# Fitting a nanobody to a DUF433 protein

A site that mixes greasy side chains with charged and polar ones poses two problems at once. A binder has to cover the nonpolar surface, and it has to offer partners to the polar groups it cuts off from water. Our target, a bacterial DUF433 domain-containing protein, presents such a site across its helices and loops.

Target sequence: MKTSSTFDKRPRRLPITTDPEVRSGEPCFTGTRVPVSSLFVNLEGGVSLDEYLDAFPAVKRAQALAVLEFGHHAALEAAPVR

Starting nanobody: EVQLVESGGGVVQPGGSLRLSCAASGFTISDYNMYWYRQAAGIERELIAAIRRGGSTAYVDSVKGRFTISRDNSENTMYLQMNSLRAEDTGLYYCARLRVRESGSTLGVVIFSWGQGTLVTVSS

Folding the sequences together gives this model.
Amino acid sequence: MKTSSTFDKRPRRLPITTDPEVRSGEPCFTGTRVPVSSLFVNLEGGVSLDEYLDAFPAVKRAQALAVLEFGHHAALEAAPVR
Amino acid sequence: EVQLVESGGGVVQPGGSLRLSCAASGFTISDYNMYWYRQAAGIERELIAAIRRGGSTAYVDSVKGRFTISRDNSENTMYLQMNSLRAEDTGLYYCARLRVRESGSTLGVVIFSWGQGTLVTVSS
């Protein structure tokens, strides 16, 4: 049975950083000055993920996907239980 | 005023070739990521090829190996060389410039500038 680091279950931190000196504390993708909100605004406006990442090359695909995955699970958790 | 004018479309038999041009004015083409899209009847516009500021290119799988995107910075013009054309390549082909808008209340909004399109018909 595998109980090794291959299945590391430690919580993963979201790639989001708040720094008062970066965009007045607006949450940004870690290591960038790109607001996390820009991902959602652009996707809502019909921009594909690939187009978004081309526009904001400092944002890694993995960072965007981690934020989207968190949002997906948060939405399911917020759904009313009947 | 930013303008993009596509040309070079036409009717061609399967297996044939066409070269599309996108003449740009009002901006320097090498300063932006530039794209070719196509739209078949009844379908949303699809991205097919990109040439980035630094010159790197990318293609969707369905055109890889058959289409080549390029640019001539001295003529401020982007091209799409289309070889081994197939019926499913039929559609209206657009060039586009991607820009990030940094003014107003929402930072980081992607704005596209579009041309009018050039029609490619692949039929026997």
């Amino acid at each position: 049975m595998k109980t090794s680091s291959t299945f590391d279950k430690r919580p993963r931190r979201l790639p989001i950083t708040t720094d008062p000196e970066v965009r007045s504390g607006e949450p940004c993708f870690t290591g960038t000055r790109v607001p996390v909100s820009s991902l959602f605004v652009n996707l809502e406006g019909g921009v594909s993920l690939d187009e978004y990442l081309d526009a904001f090359p400092a944002v890694k695909r993995a960072q965007a996907l981690a934020v989207l995955e968190f949002g997906h699970h948060a939405a399911l958790e917020a759904a009313p239980v009947r | 005023e930013v303008q993009l004018v596509e040309s070079g479309g036409g009717v061609v038999q399967p297996g044939g070739s066409l070269r599309l041009s996108c003449a740009a004015s009002g901006f320097t083409i090498s300063d932006y990521n530039m794209y070719w899209y196509r739209q078949a009847a009844g379908i949303e516009r699809e991205l097919i090829a990109a040439i980035r500021r630094g010159g790197s290119t990318a293609y969707v799988d369905s055109v890889k190996g058959r289409f080549t995107i390029s640019r001539d910075n001295s003529e401020n013009t982007m091209y799409l060389q289309m070889n081994s054309l197939r019926a499913e390549d039929t559609g209206l082909y657009y060039c586009a410039r991607l820009r990030v808008r940094e003014s107003g209340s929402t930072l980081g909004v992607v704005i596209f500038s579009w041309g009018q399109g050039t029609l490619v018909t692949v039929s026997s």

All structures and binding outcomes here come from computation, not measurement, and may be mistaken. Numbering runs sequentially along each chain, without an antibody scheme. Every mutation is in the nanobody, whose binding loops are CDR1, CDR2 and CDR3. Each mutant is compared with the parent sequence, meaning the best design so far.

1. Three CDR3 neighbors change: G to F at position 108, V to Q at 109 and V to F at 110. The starting nanobody cannot be placed reliably on the target, so its contacts are unknown. The mutant ranks lower, and its placement is also uncertain.

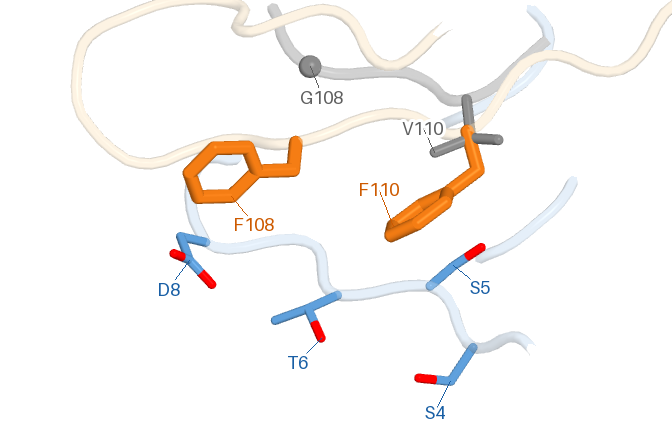
Positions 108 and 110 mutated to F near target S4, S5, T6 and D8, with the parent overlaid on the mutant's pose (old side chains gray, new orange, target blue). Dashes in these pictures mark polar contacts in a single prediction; the text counts only contacts that most of the models share.

2. Also in CDR3, this mutant takes L to G at position 98, V to L at 109 and F to D at 112. It is predicted to bind more weakly, with no dependable structure to say why.

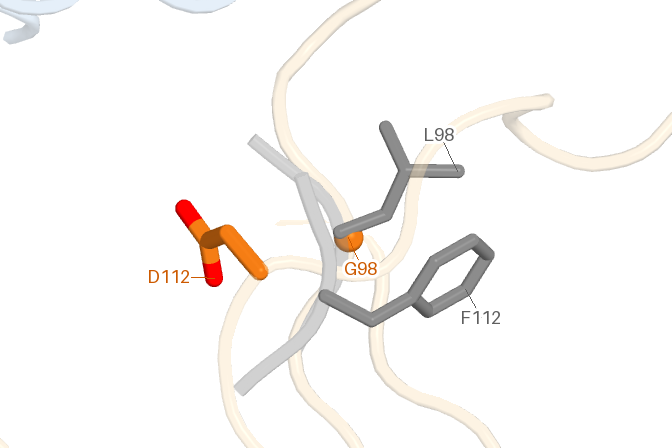
L to G at 98 and F to D at 112, parent overlaid, with no target residue close enough to draw.

3. R to Y at position 52, in CDR2, joins L to Y at 107 and G to I at 108 in CDR3. The result is inferior by the score, and its binding mode stays unresolved.

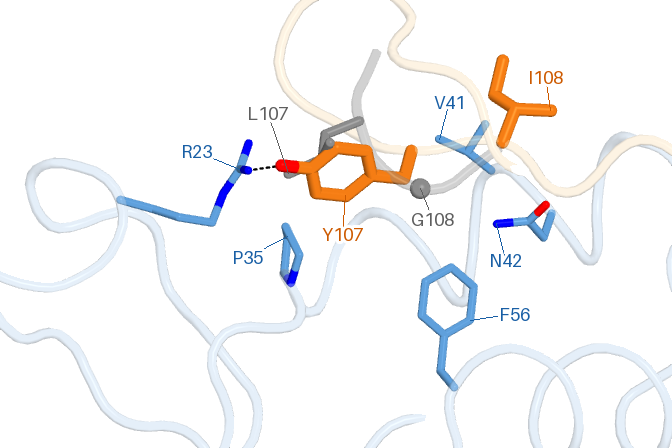
L to Y at 107 and G to I at 108, near target P35, V41 and F56.

4. Y to S at position 35, in CDR1, comes with L to K at 98 and V to K at 110, adding positive charge. By the model, binding is less likely, and no trustworthy contacts emerge.

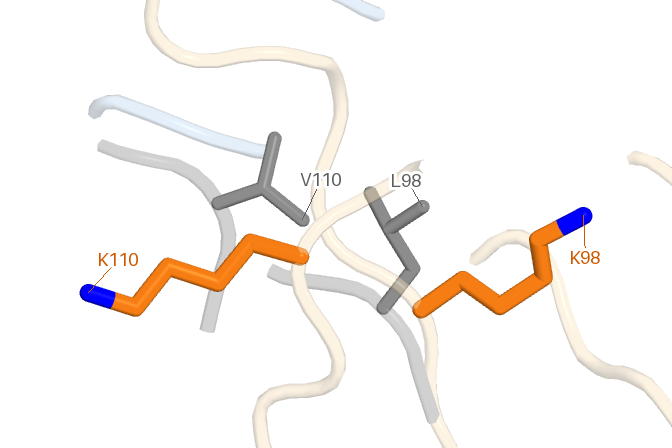
Positions 98 and 110 mutated to K, parent overlaid, with no target residue in range.

5. The CDR3 mutations are T to G at position 106, G to P at 108 and F to D at 112. This mutant ranks lower, again without a settled placement.

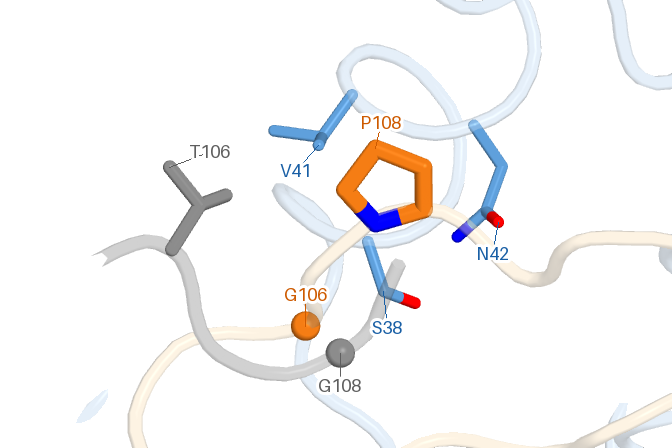
T to G at 106 and G to P at 108, parent overlaid, near target S38, V41 and N42.

6. R to E at position 52 reverses a charge, while V to A at 100 and V to I at 109 resize two CDR3 side chains. Predicted binding is weaker, for reasons the uncertain structure cannot supply.

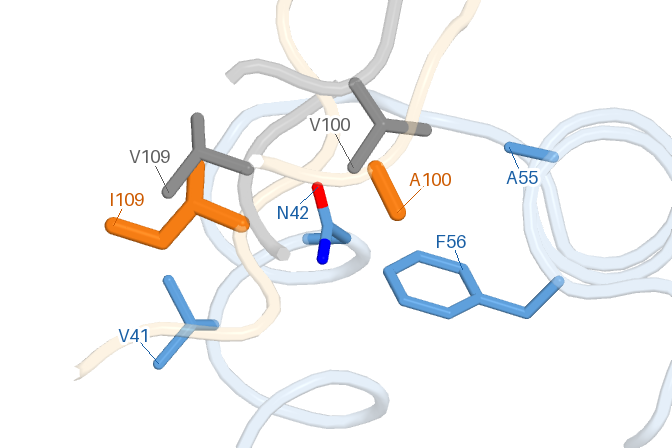
V to A at 100 and V to I at 109, near target V41, N42, A55 and F56.

7. R to K at position 52 accompanies L to G at 107 and F to R at 112. The mutant ranks higher and becomes the parent sequence, now with a credible pose. K52 forms a salt bridge, a pairing of opposite charges, with target D54. R112 bridges to target E51 and hydrogen-bonds to the backbone of target G46, while G107 grazes target R23, P35 and F56. Charge pairing may help, though no single mutation can take credit.

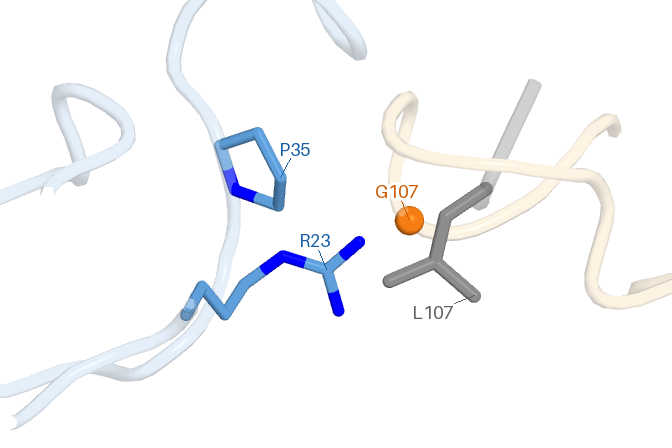
L to G at 107, beside target R23 and P35.

8. The mutations are R to G at position 99, G to L at 107 and G to I at 108. In the parent's CDR3, R99 has no steady partner, G107 only brushes the target, and the G108 backbone hydrogen-bonds to target N42. The mutant is inferior by the score. Its pose becomes unreliable, leaving the cause open.

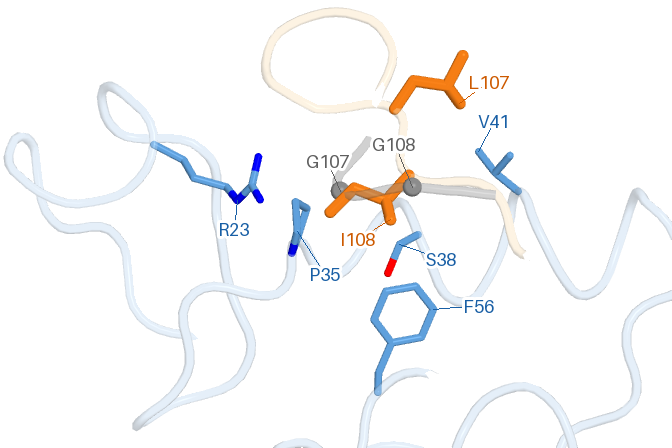
G to L at 107 and G to I at 108, near target P35, V41 and F56.

9. E to R at position 102, G to V at 108 and R to K at 112 alter CDR3 residues that bond to target R23, N42 and E51, respectively. Predicted binding is far weaker, and no clear pose remains. Repulsion between the new arginine and target R23 is one plausible contributor.

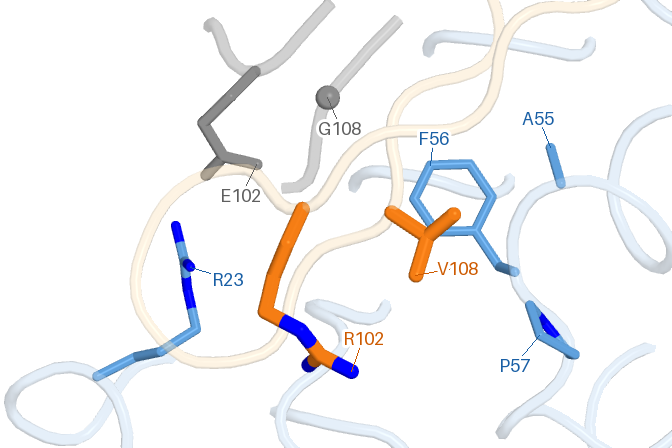
E to R at 102 and G to V at 108, laid onto the parent's pose near target R23, A55 and F56.

10. G to L at position 107 and G to I at 108 return, now with R to D at 112, replacing the partner of target E51 and G46. This mutant is far superior by the score and becomes the parent sequence. L107 rests against target P35 and F56, its backbone bonding to target N42, and I108 covers target V41. D112 has no steady contact. Elsewhere, L98 gains target A55 and T106 hydrogen-bonds to target S37 and the S38 backbone, while V110 releases target N42 and V47. Better burial of nonpolar surface probably helps. Yet mutant 8 has the same leucine and isoleucine, so keeping R99, introducing D112, or both must also matter.

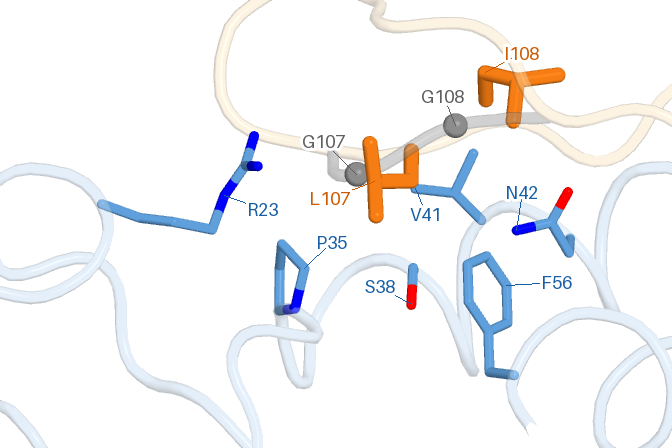
G to L at 107 and G to I at 108, near target P35, V41, N42 and F56.

11. Rings enter CDR3 through S to H at position 105, I to W at 108 and V to H at 109. S105 skims target R23, E26 and P35, I108 meets target V41, and V109 nestles among target N42, V47, A55 and F56. The mutant ranks far lower and cannot be placed confidently. The rings may be too bulky here.

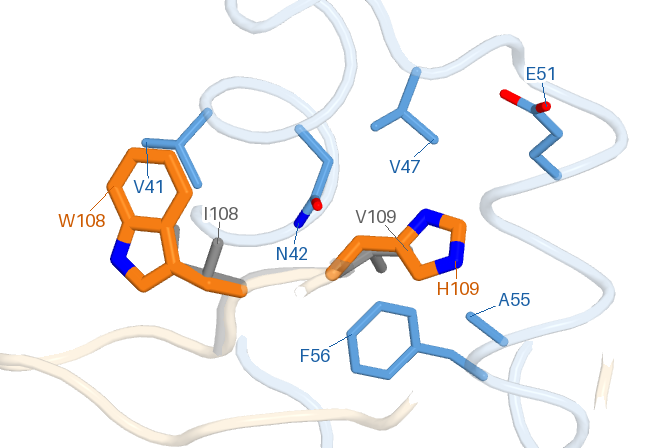
I to W at 108 and V to H at 109, near target V41, N42, V47 and F56.

12. Y to T at position 35 removes a ring that leans on and hydrogen-bonds to target D54. I to V at 108 and V to L at 109 reshape the residues facing target V41 and V47. By the model, binding is far less likely. T35 loses steady contact, V108 only grazes the target, and L109 no longer packs against target F56. L98 and I111 lose their packing too, suggesting that reach and shape matter even among similar side chains.

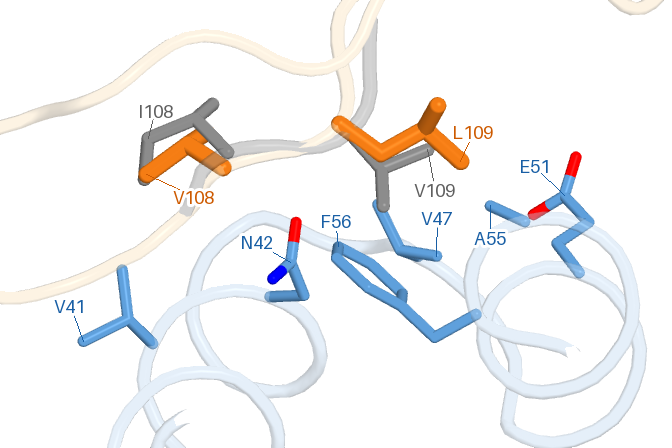
I to V at 108 and V to L at 109, near target V41, V47, A55 and F56.

13. E to W at position 102, T to L at 106 and I to N at 111 replace the CDR3 partners of target R23, S37/S38 and E51, respectively. The mutant is far inferior by the score, with no reliable pose. Losing the salt bridge and the threonine hydroxyl could both contribute.

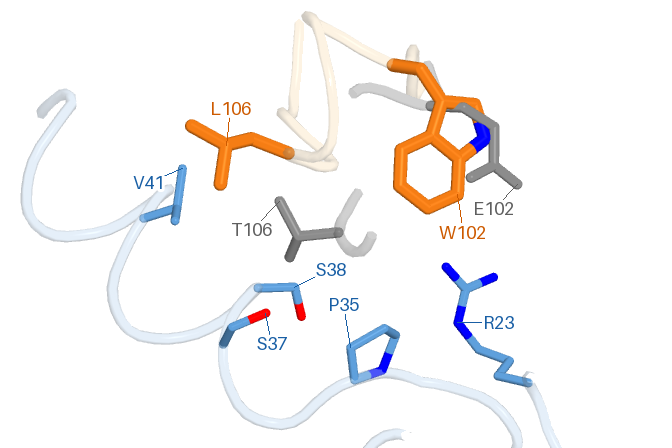
E to W at 102 and T to L at 106, near target R23, S37 and S38.

14. N to K at position 33, in CDR1, joins S to I at 105 and T to Y at 106. N33 hydrogen-bonds to the backbone of target D54, S105 makes glancing contact, and T106 bonds to target S37 and S38. Predicted binding weakens greatly. K33 takes over the salt bridge to target D54 from K52, Y106 replaces I108 on target V41, and E102 loses target R23. The new contacts seem to come at the expense of existing ones.

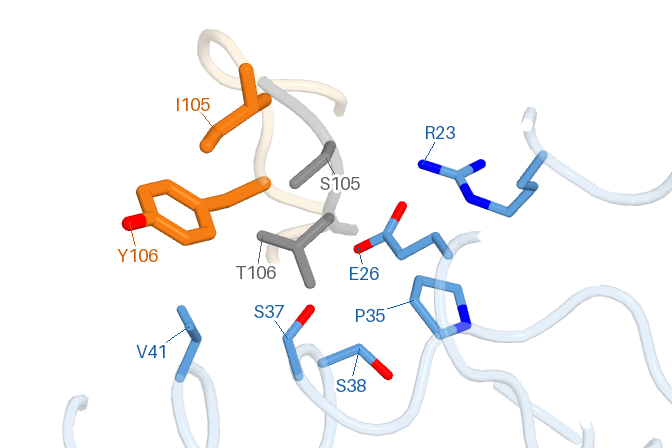
S to I at 105 and T to Y at 106, near target R23, S37, S38 and V41.

15. T to H at position 106, L to V at 107 and I to K at 111 change the residues meeting target S37/S38, P35/F56 and E51. This mutant ranks far lower, and its placement is uncertain. Histidine may not reproduce threonine's hydrogen bonds, and valine may lack leucine's reach.

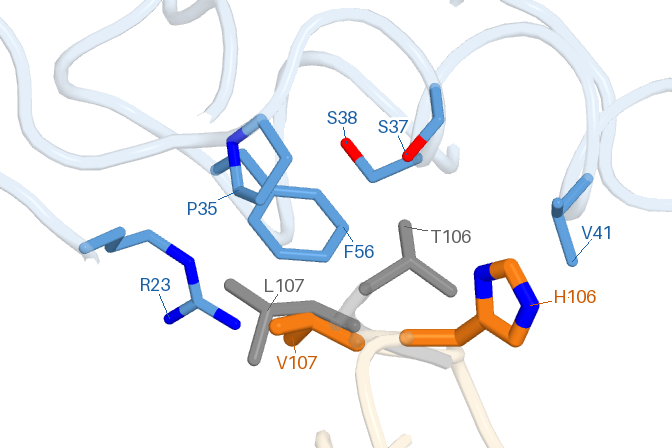
T to H at 106 and L to V at 107, near target P35, S37, S38 and F56.

16. N to Y at position 33 and K to R at 52 alter partners of target D54, while T to P at 106 removes the hydroxyl beside target S37. Binding is much less likely, by the model. Y33 and R52 still engage target D54, and P106 lies against target S37, S38 and V41. However, the hydrogen bonds from positions 33 and 106 vanish, along with E102's salt bridge and I108's packing. The new packing apparently cannot compensate.

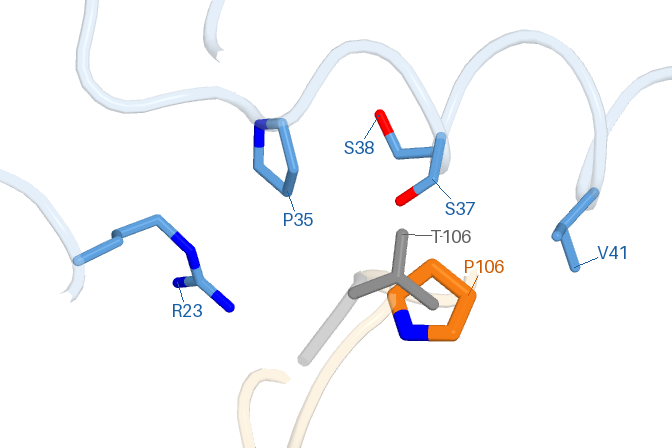
T to P at 106, beside target S37, S38 and V41.

17. L to V at position 98, E to Y at 102 and I to K at 111 affect contacts with target A55, R23 and E51. The mutant is far inferior by the score. K111 gains a salt bridge to target E51, but Y102 offers target R23 only a hydrogen bond, V98 loses steady contact, and I108 cedes target V41 to T106. The losses seem to outweigh the new charge pair.

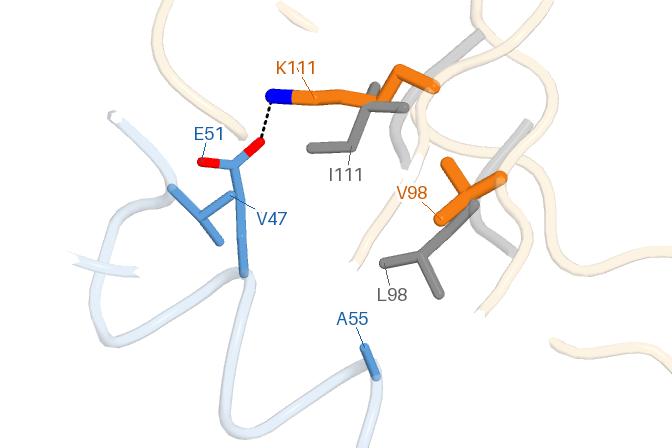
L to V at 98 and I to K at 111, near target V47, E51 and A55.

18. R to G at position 99, which has no steady partner, comes with E to D at 102, facing target R23, and V to I at 109, amid target N42, V47, A55 and F56. The mutant ranks lower. D102 keeps the salt bridge, and I109 keeps its contacts and adds target Y52. The cost may lie elsewhere, as binder Y35, Y37 and L98 lose interactions with target D54, E51 and A55.

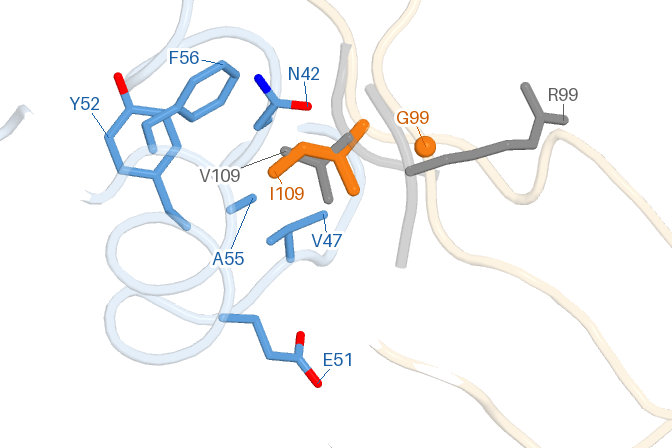
R to G at 99 and V to I at 109, with target N42, V47, Y52, A55 and F56.

19. K to R at position 52, T to S at 106 and I to P at 108 change partners of target D54, S37/S38 and V41. The mutant is predicted to bind far more weakly and has no dependable pose. Proline may distort the loop, but its effect is not isolated.

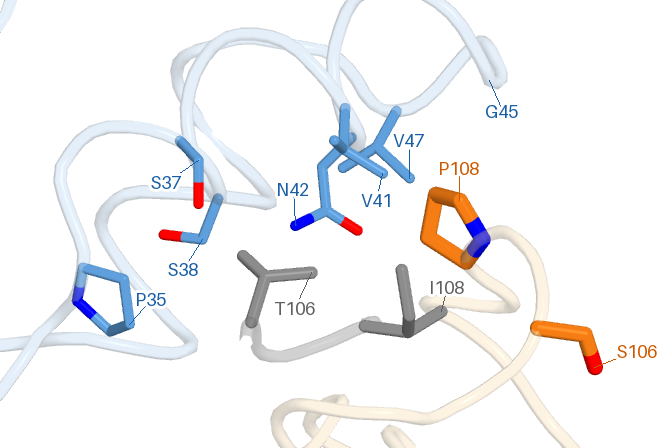
T to S at 106 and I to P at 108, laid onto the parent's pose near target S37, S38, V41 and N42.

The best design overall is mutant 10: EVQLVESGGGVVQPGGSLRLSCAASGFTISDYNMYWYRQAAGIERELIAAIKRGGSTAYVDSVKGRFTISRDNSENTMYLQMNSLRAEDTGLYYCARLRVRESGSTLIVVIDSWGQGTLVTVSS

It carries R to K at position 52, G to I at 108 and F to D at 112, with the original leucine restored at 107. It ranks far higher than the start, and its predicted interface is moderately confident.

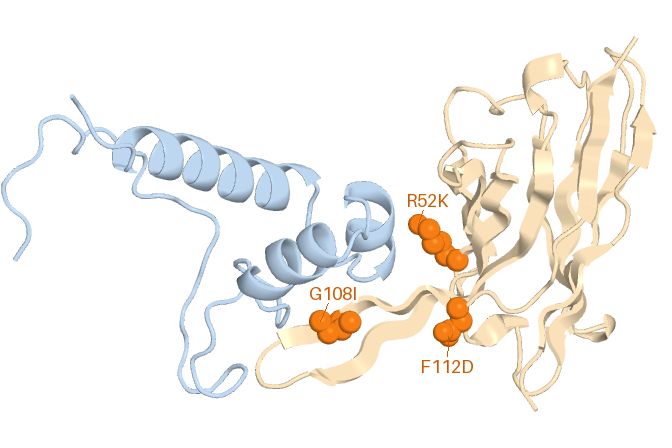
The whole complex, with the target pale blue, the nanobody pale orange and side chains that differ from the start as orange spheres.

The predictions favor a closely fitted, aliphatic CDR3: L107 on target P35 and F56, I108 on target V41, and V109 among target V47, A55 and F56. L98, V100 and I111 extend this packing against target A55, F56 and E51, while the backbones of L107 and V109 hydrogen-bond to target N42.

Around that core, they favor matched polar partners. Target D54 takes the amide of N33, the phenol of Y35 and the positive charge of K52. Target E51 takes a hydrogen bond from framework Y37, target R23 an acid at position 102, and target S37 and S38 the small, hydroxyl-bearing T106.

Because the mutations come in groups, the warnings are inferences. The predictions lean against rings or proline at positions 106 and 108, enlarging V109, removing the negative charge at 102, and adding contacts that displace ones already in place.